Interviewer: The target is an ASCH domain-containing protein from Bacteroidota, possibly just one domain of it.

Its sequence: MKENLESVENLWNNFIETNPNNTNKDIPISFYFCDNKIDADECAELVIKGIKRATATSLWWFKKNNEQLPKIGDQYIITDWSGNAKAVIEATKIELVPYNEITSEFAEIEGEGDKSLEYWKKVHKDYYSREMEPFNEEFDENMIIVCEQFKVVYLK

The starting 72-residue minibinder: MSPEEIAQKLLDSDEFRKYLVPLSYELDGNVVRVVFRPKPSSDDSLTSDELYRRFYKIFKENGLLLQFSRKR

Co-folded model of the target and the binder:
């Protein structure tokens, strides 16, 4: 319990100490992927293993949360479901793509499940539908996806 | 006070509710996972990043790890 409160700060401090040329000195936002324990823990593991190298957040989410789009070079701390820090990642490519135009190449880079586009579409449609449901809004195949590719710059 | 009572108090606080409408939350040990929407204002509202940084510190001072539902 108390360890997760320290894990994010410890990871960041260790990263900065070993990477003194990093321009960003302030601790970035930390987050877990997805909306449940199994998926969040699995996605964090895929990032650690070098398999997951992208994330796909709906433009709808950015608008609802009044959040600026990511920029190349933005850094984040990835945690598991319980808030234990696992990695520092850095955005390397940002593309806005309609859901129905997502490619099998992007699905493979995101690296989830069997890495197929079919799997990608199913789980992302379900996910976007769940996040929109509290607002009485429905999934639309033409909705814009913020396709963010990233690299791992530090591992716990 | 229990972690649940502390979390509820912070989420119900005037400071928190000035900026956010919590739609749901889950307490899992010391982790508070919140789904919310920002309140409209006459000026631009703070980004979720700015709100997270502000309230992350407040929750941490009370032994809680604040997390917002985020990316796929």
């Amino acid at each position: 319990m108390k360890e997760n409160l320290e894990s994010v700060e410890n990871l960041w401090n260790n990263f900065i100490e070993t990477n003194p040329n990093n321009t960003n000195k302030d601790i970035p936002i930390s987050f877990y992927f997805c909306d449940n324990k199994i998926d969040a823990d699995e996605c964090a593991e895929l990032v650690i293993k070098g398999i997951k190298r992208a994330t796909a957040t709906s433009l709808w989410w950015f608008k609802k949360n009044n959040e600026q789009l990511p920029k190349i070079g933005d850094q984040y701390i990835i945690t598991d479901w319980s808030g234990n820090a696992k990695a520092v990642i850095e955005a390397t490519k940002i593309e806005l793509v309609p859901y129905n135009e997502i490619t099998s190449e992007f699905a493979e880079i995101e690296g989830e499940g069997d890495k197929s586009l079919e799997y990608w579409k199913k789980v992302h449609k379900d996910y976007y539908s769940r996040e929109m449901e509290p607002f009485n809004e429905e999934f639309d195949e033409n909705m814009i996806i913020v396709c963010e590719q990233f690299k791992v710059v530090y591992l716990k | 006070m229990s972690p649940e009572e502390i979390a509820q108090k912070l989420l119900d606080s005037d400071e928190f509710r000035k900026y956010l409408v919590p739609l749901s939350y889950e307490l899992d040990g010391n982790v508070v996972r919140v789904v919310f929407r920002p309140k409209p204002s006459s000026d631009d509202s703070l980004t979720s990043d700015e709100l997270y940084r502000r309230f992350y510190k407040i929750f941490k001072e009370n032994g809680l790890l604040l997390q917002f539902s985020r990316k796929r």

What is the site like?

Designer: It centers on the target's strand from Ser30 to Tyr32, with Trp61, Trp81 and an acidic pocket holding Asp39 and Glu112 nearby. All structures and binding outcomes here are computed predictions, not measurements.

Interviewer: In the binder's third helix, Tyr52 touches target Ile29 and hydrogen-bonds to Ser30. What does Y52E do?

Designer: It underperforms the starting design in silico and is dropped. No reliable pose emerges, perhaps because a charged glutamate covers target Ile29 less well than a ring.

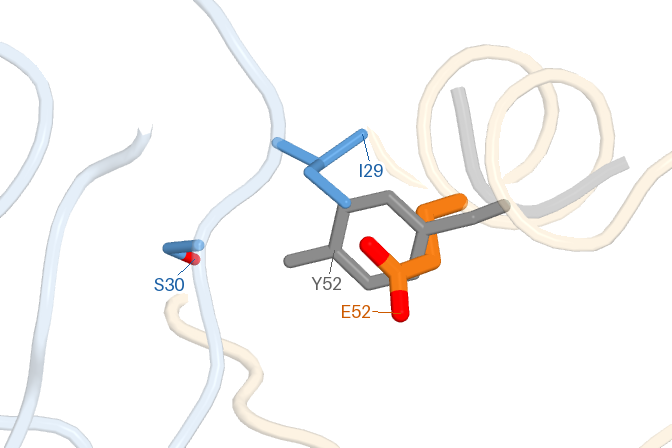
Y52E near target Ile29 and Ser30, with the old side chain gray, the new one orange and target residues blue. Each close-up shows one of several predicted models, with close polar atoms joined by dashes; the text follows the consensus of the predictions, so the two can differ.

Interviewer: And K71G, in the tail? The lysine contacts target Phe31, forms a salt bridge with Glu148 and pairs with the backbone of Cys34.

Designer: Predicted affinity increases greatly, making this the best design so far. Glycine keeps the bond to target Cys34 and adds a backbone bond to Tyr127. Its flexibility may let the tail settle better.

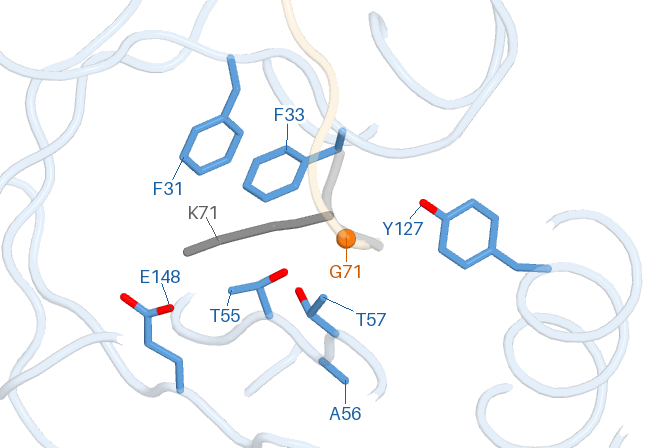
K71G with target Phe31, Tyr127 and Glu148.

Interviewer: What about Y56I, L64K and Q67R? Tyr56 meets target Val8, Leu64 grazes target Leu5, and Gln67 lies against target Tyr32 while bonding to Thr79.

Designer: That variant scores far below the best design so far and has no dependable pose. Arginine may be too bulky for glutamine's place, but any of the three could be responsible.

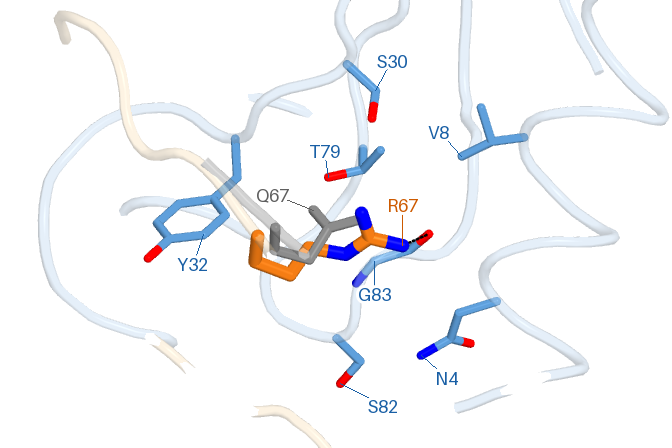
Q67R with target Tyr32, Thr79 and Gly83.

Interviewer: How about R53Q, K57R and L65D? Arg53 touches target Asp26 and Ile27, Lys57 has no lasting partner, and Leu65 rests on target Asn4 and Gly83.

Designer: The set is computed to be strongly unfavorable, and the binder's placement becomes uncertain. Burying aspartate where leucine sat is a plausible cost, though it isn't isolated.

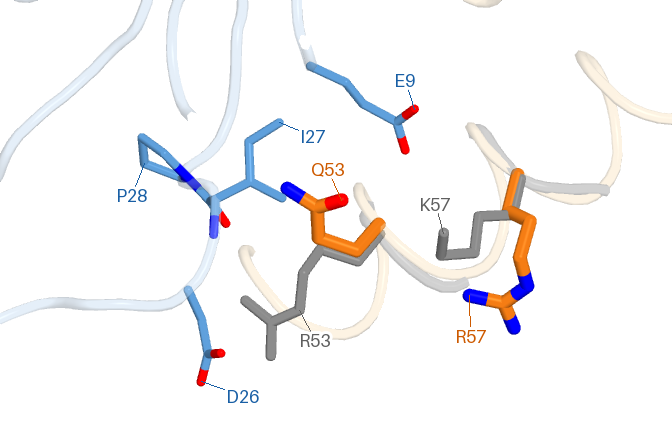
R53Q and K57R laid onto the earlier pose, near target Glu9, Asp26 and Ile27.

Interviewer: Pro38, on the binder's second strand, only brushes target Lys64 and Asn65. What happens with P38E?

Designer: Predicted affinity decreases sharply, with no clear pose. Such light contacts don't explain it; proline may help shape the binder itself.

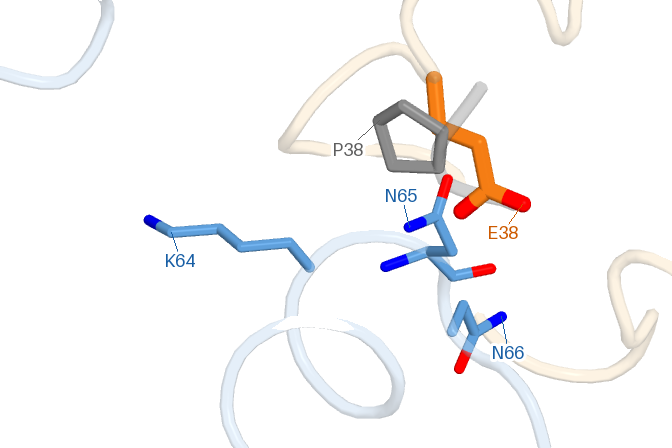
P38E beside target Lys64, Asn65 and Asn66.

Interviewer: Take L23Y, R33Y and R70Y, all on strands. Leu23 touches target Phe135, and Arg33 target Tyr32 and Trp81. Arg70 lies among target aromatics, including Phe31 and Trp61, and pairs with Glu148.

Designer: This variant underperforms badly in silico. The pose shifts, binder Tyr23 moves to target Trp81, and binder Tyr33 disengages. Binder Tyr70 keeps most aromatic contacts but trades the salt bridge for a hydrogen bond. Losing either arginine could matter.

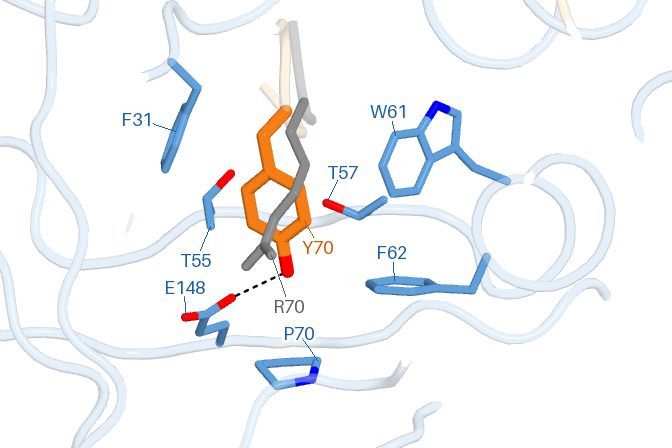
R70Y with target Phe31, Trp61, Phe62 and Glu148.

Interviewer: What of S48F, L51A and S69G? Ser48 hydrogen-bonds to target Glu67, Leu51 makes no persistent contact, and Ser69 touches target Tyr32.

Designer: They score above K71G alone, and all three carry forward. From the third helix, Phe48 lies against target Trp61, Asn65 and Glu67, while binder Ala51 and Gly69 touch little or nothing. The ring's broader packing is a likely contributor, though the mutations come together.

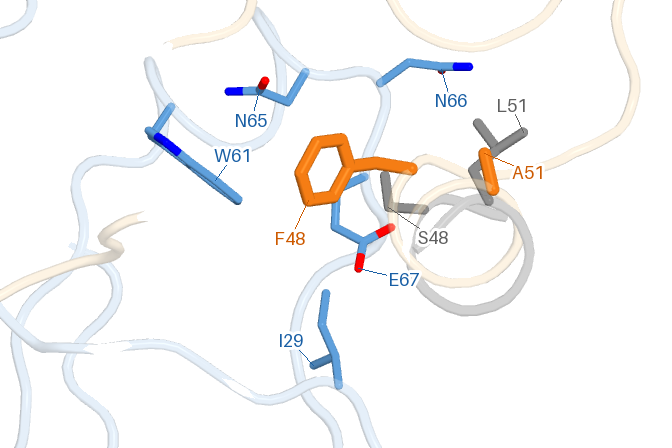
S48F and L51A, with the old binder laid onto the new pose, near target Trp61, Asn65 and Glu67.

Interviewer: And R33Y, G71H and R72T? Arg33 sits on target Tyr32 and Trp81, and Gly71 bonds through its backbone. Arg72 reaches into the target's pocket, forming salt bridges with Asp39 and Glu112.

Designer: Predicted affinity decreases. Binder Tyr33 keeps its partners this time, and His71 adds contacts with target Phe31 and Thr57. Binder Thr72 bonds to target Glu110 and His124 but loses both salt bridges. A crowded tail or an underfilled pocket might outweigh the gains.

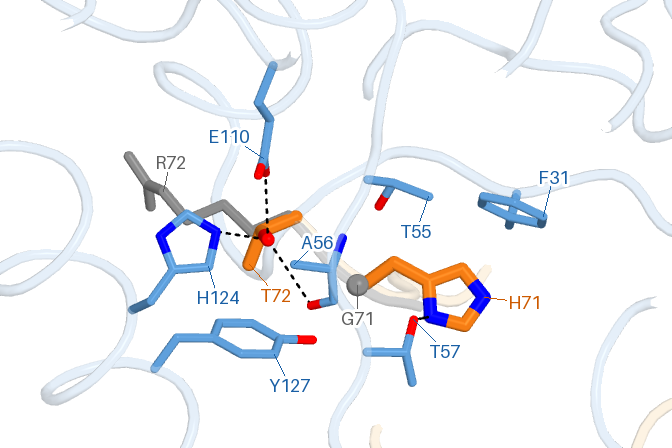
R72T and G71H with target Phe31, Thr57, Glu110 and His124.

Interviewer: What does R72H do alone, replacing the arginine between those two acids?

Designer: It scores about level, so arginine stays. Histidine hydrogen-bonds to target Glu112 and still meets Cys34, His124 and Tyr127, which suggests the salt bridges are replaceable.

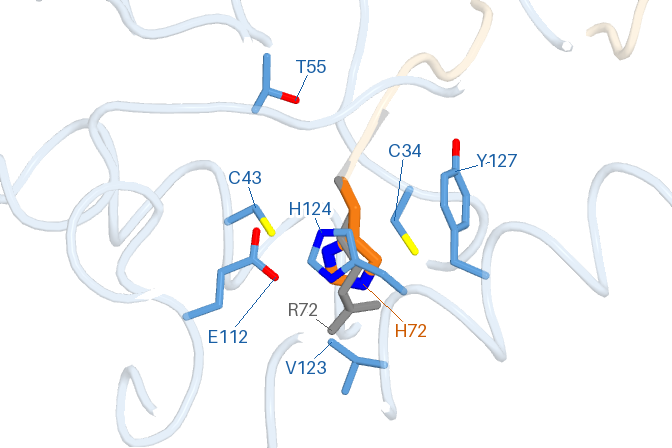
R72H with target Cys34, Glu112, His124 and Tyr127.

Interviewer: Suppose R72H comes with F48V and G69Y. Phe48 covers target Trp61, and Gly69 skims target Tyr32, Cys34 and Trp61.

Designer: That is computed to be highly unfavorable. Binder Val48 loses target Trp61, while binder Tyr69 reaches target Tyr127 and Glu131. Since R72H alone changes little, the lost ring at 48 or the bulk at 69 is the likelier cause.

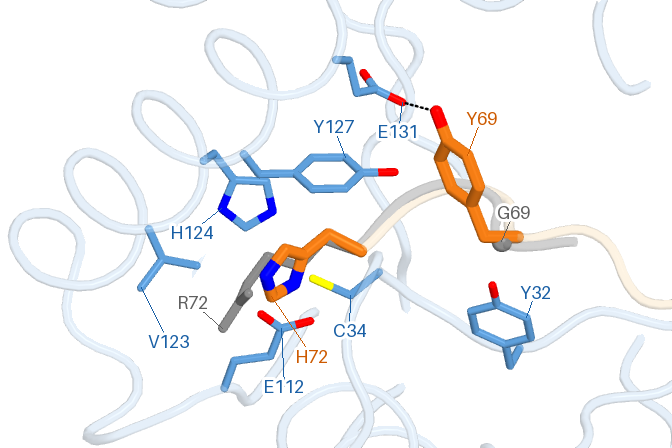
R72H and G69Y with target Tyr32, Glu112, Tyr127 and Glu131.

Interviewer: How do F36L, R53Y and F68V fare? Phe36 grazes target Asn65 and Phe135, Arg53 touches target Pro28, and Phe68 nestles against target Ile29, Phe31 and Trp61.

Designer: They score below the best design so far. Binder Leu36 has no stable contact, Tyr53 meets target Ile27, and binder Val68 keeps only its backbone bond to target Tyr32. Reduced packing may contribute, but no single mutation can be blamed.

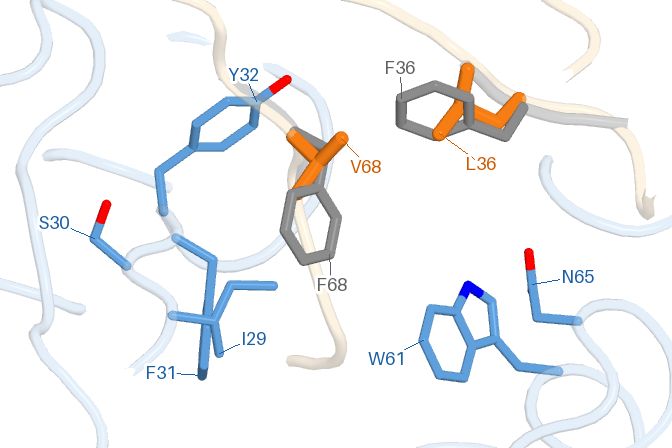
F68V and F36L with target Ile29, Phe31, Trp61 and Asn65.

Interviewer: Consider P22V, F48S and G69S. Pro22 has no regular target partner, Phe48 leans on target Trp61, and Gly69 lightly meets target Tyr32.

Designer: The variant underperforms in silico. Binder Val22 stays uninvolved, and the restored serines bond to target Glu67 and Cys34. Those polar contacts apparently don't make up for the ring's packing.

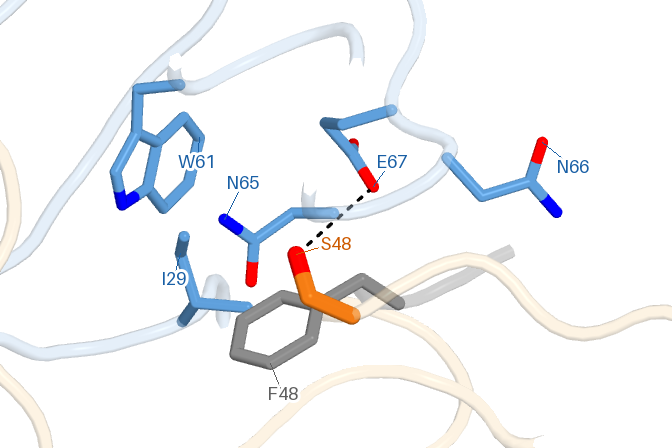
F48S with target Trp61, Asn65 and Glu67.

Interviewer: And Y56F, F68Q and G69D? Tyr56 touches target Val8, Phe68 the target's hydrophobic patch around Phe31, and Gly69 very little.

Designer: Together they are computed to be unfavorable. Binder Phe56 keeps its contact, Gln68 retains just the backbone pairing, and Asp69 bonds to target Tyr127. Stripping water from a charge beside target Tyr32 may be costly.

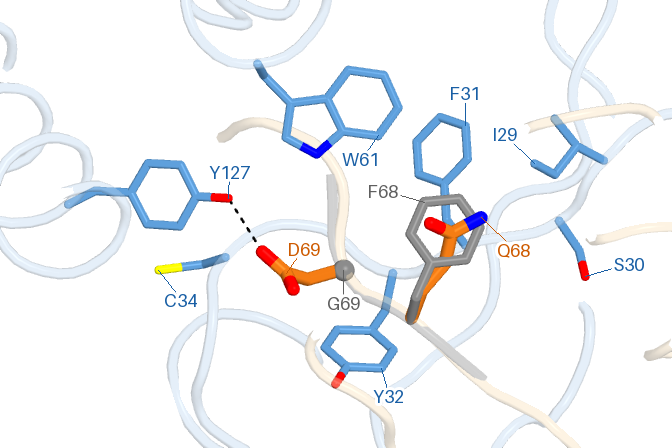
F68Q and G69D with target Phe31, Tyr32 and Tyr127.

Interviewer: What about R37V, Y52H and F68V? Arg37 rests on target Phe135, Tyr52 on target Ile29, and Phe68 on that same patch.

Designer: This outperforms the best design so far in silico and replaces it. Binder Val37 keeps target Phe135, and binder His52 keeps target Ile29 while bonding to the backbone of Ser30, which may help. Binder Val68 again makes only its backbone bond, so the ring there seems dispensable in this combination.

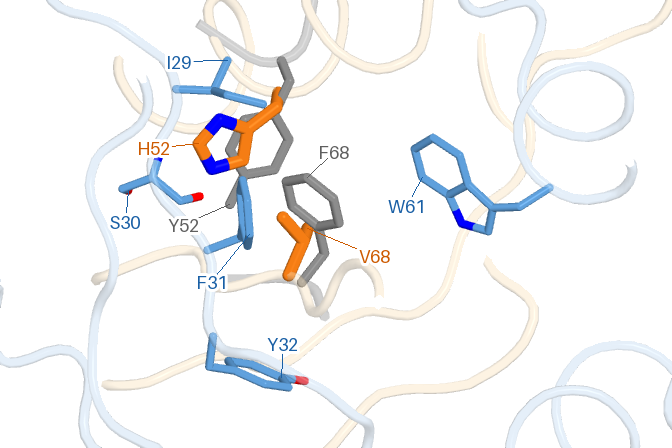
F68V and Y52H with target Ile29, Ser30, Phe31 and Tyr32.

Interviewer: What comes of V35K, Y56R and R72H? Val35 lacks a steady partner, Tyr56 brushes the target helix around Val8, and Arg72 occupies the acidic pocket.

Designer: Predicted affinity is essentially unchanged, and the mutations aren't kept. Binder Lys35 grazes target Asp35, binder Arg56 forms a salt bridge with target Glu9, and binder His72 bonds as before. Any gains and losses may cancel.

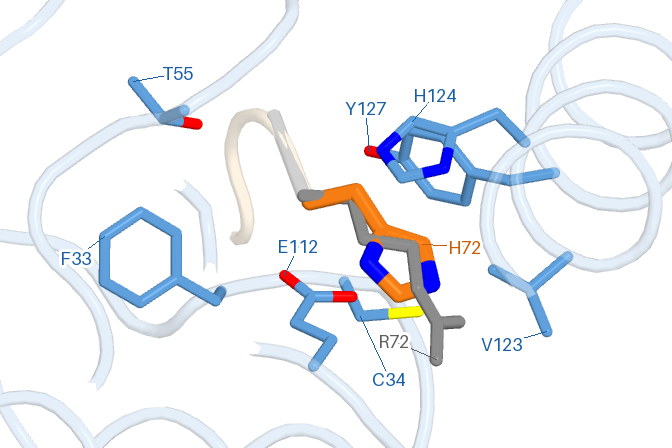
R72H with target Glu112, Val123, His124 and Tyr127.

Interviewer: And F48V, V68H and R72Y? Phe48 contacts target Trp61, Asn65 and Glu67; binder Val68 pairs with target Tyr32; and Arg72 holds both pocket acids.

Designer: The variant scores below the best design so far. Binder Tyr72 fills the pocket and bonds to target Asp39, and binder His68 touches target Phe31. Binder Val48 again loses target Trp61, a plausible cause, though not an isolated one.

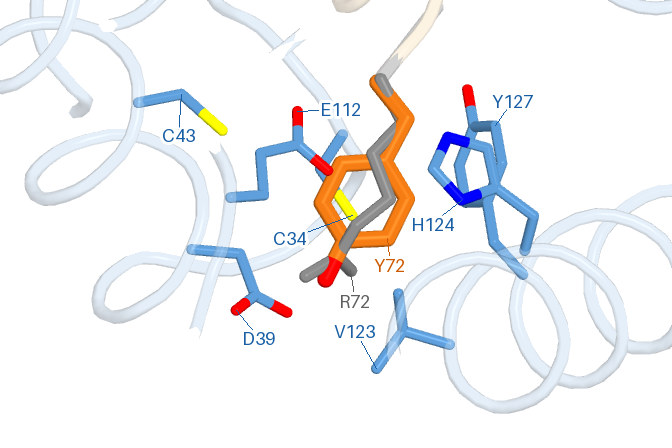
R72Y with target Asp39, Glu112, His124 and Tyr127.

Interviewer: Which design is best overall?

Designer: The one carrying R37V, S48F, L51A, Y52H, F68V, S69G and K71G. It scores far above the start, with a confidently predicted interface.

Its sequence: MSPEEIAQKLLDSDEFRKYLVPLSYELDGNVVRVVFVPKPSSDDSLTFDEAHRRFYKIFKENGLLLQVGRGR

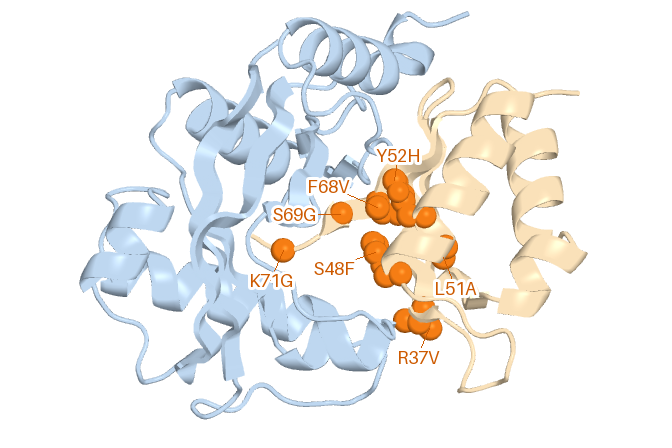
The final complex, with the target pale blue, the binder pale orange and side chains that differ from the start as orange spheres.

Interviewer: So what does this target want from a binder?

Designer: The predictions favor a strand and tail, binder positions 68 to 71, whose backbone pairs with target Tyr32 and Cys34. Glycine at 71 is the clearest single gain. Position 72 takes arginine or histidine in the acidic pocket. On the binder's helix, they favor phenylalanine at 48 against target Trp61, and a polar ring such as histidine at 52 over target Ile29.

They disfavor glutamate at binder positions 38 and 52. With less certainty, because those mutations come in groups, they favor keeping the binder's Arg33, Arg53, Leu65, Gln67 and Arg70, and avoiding a small side chain at 48 or a bulky or charged one at 69.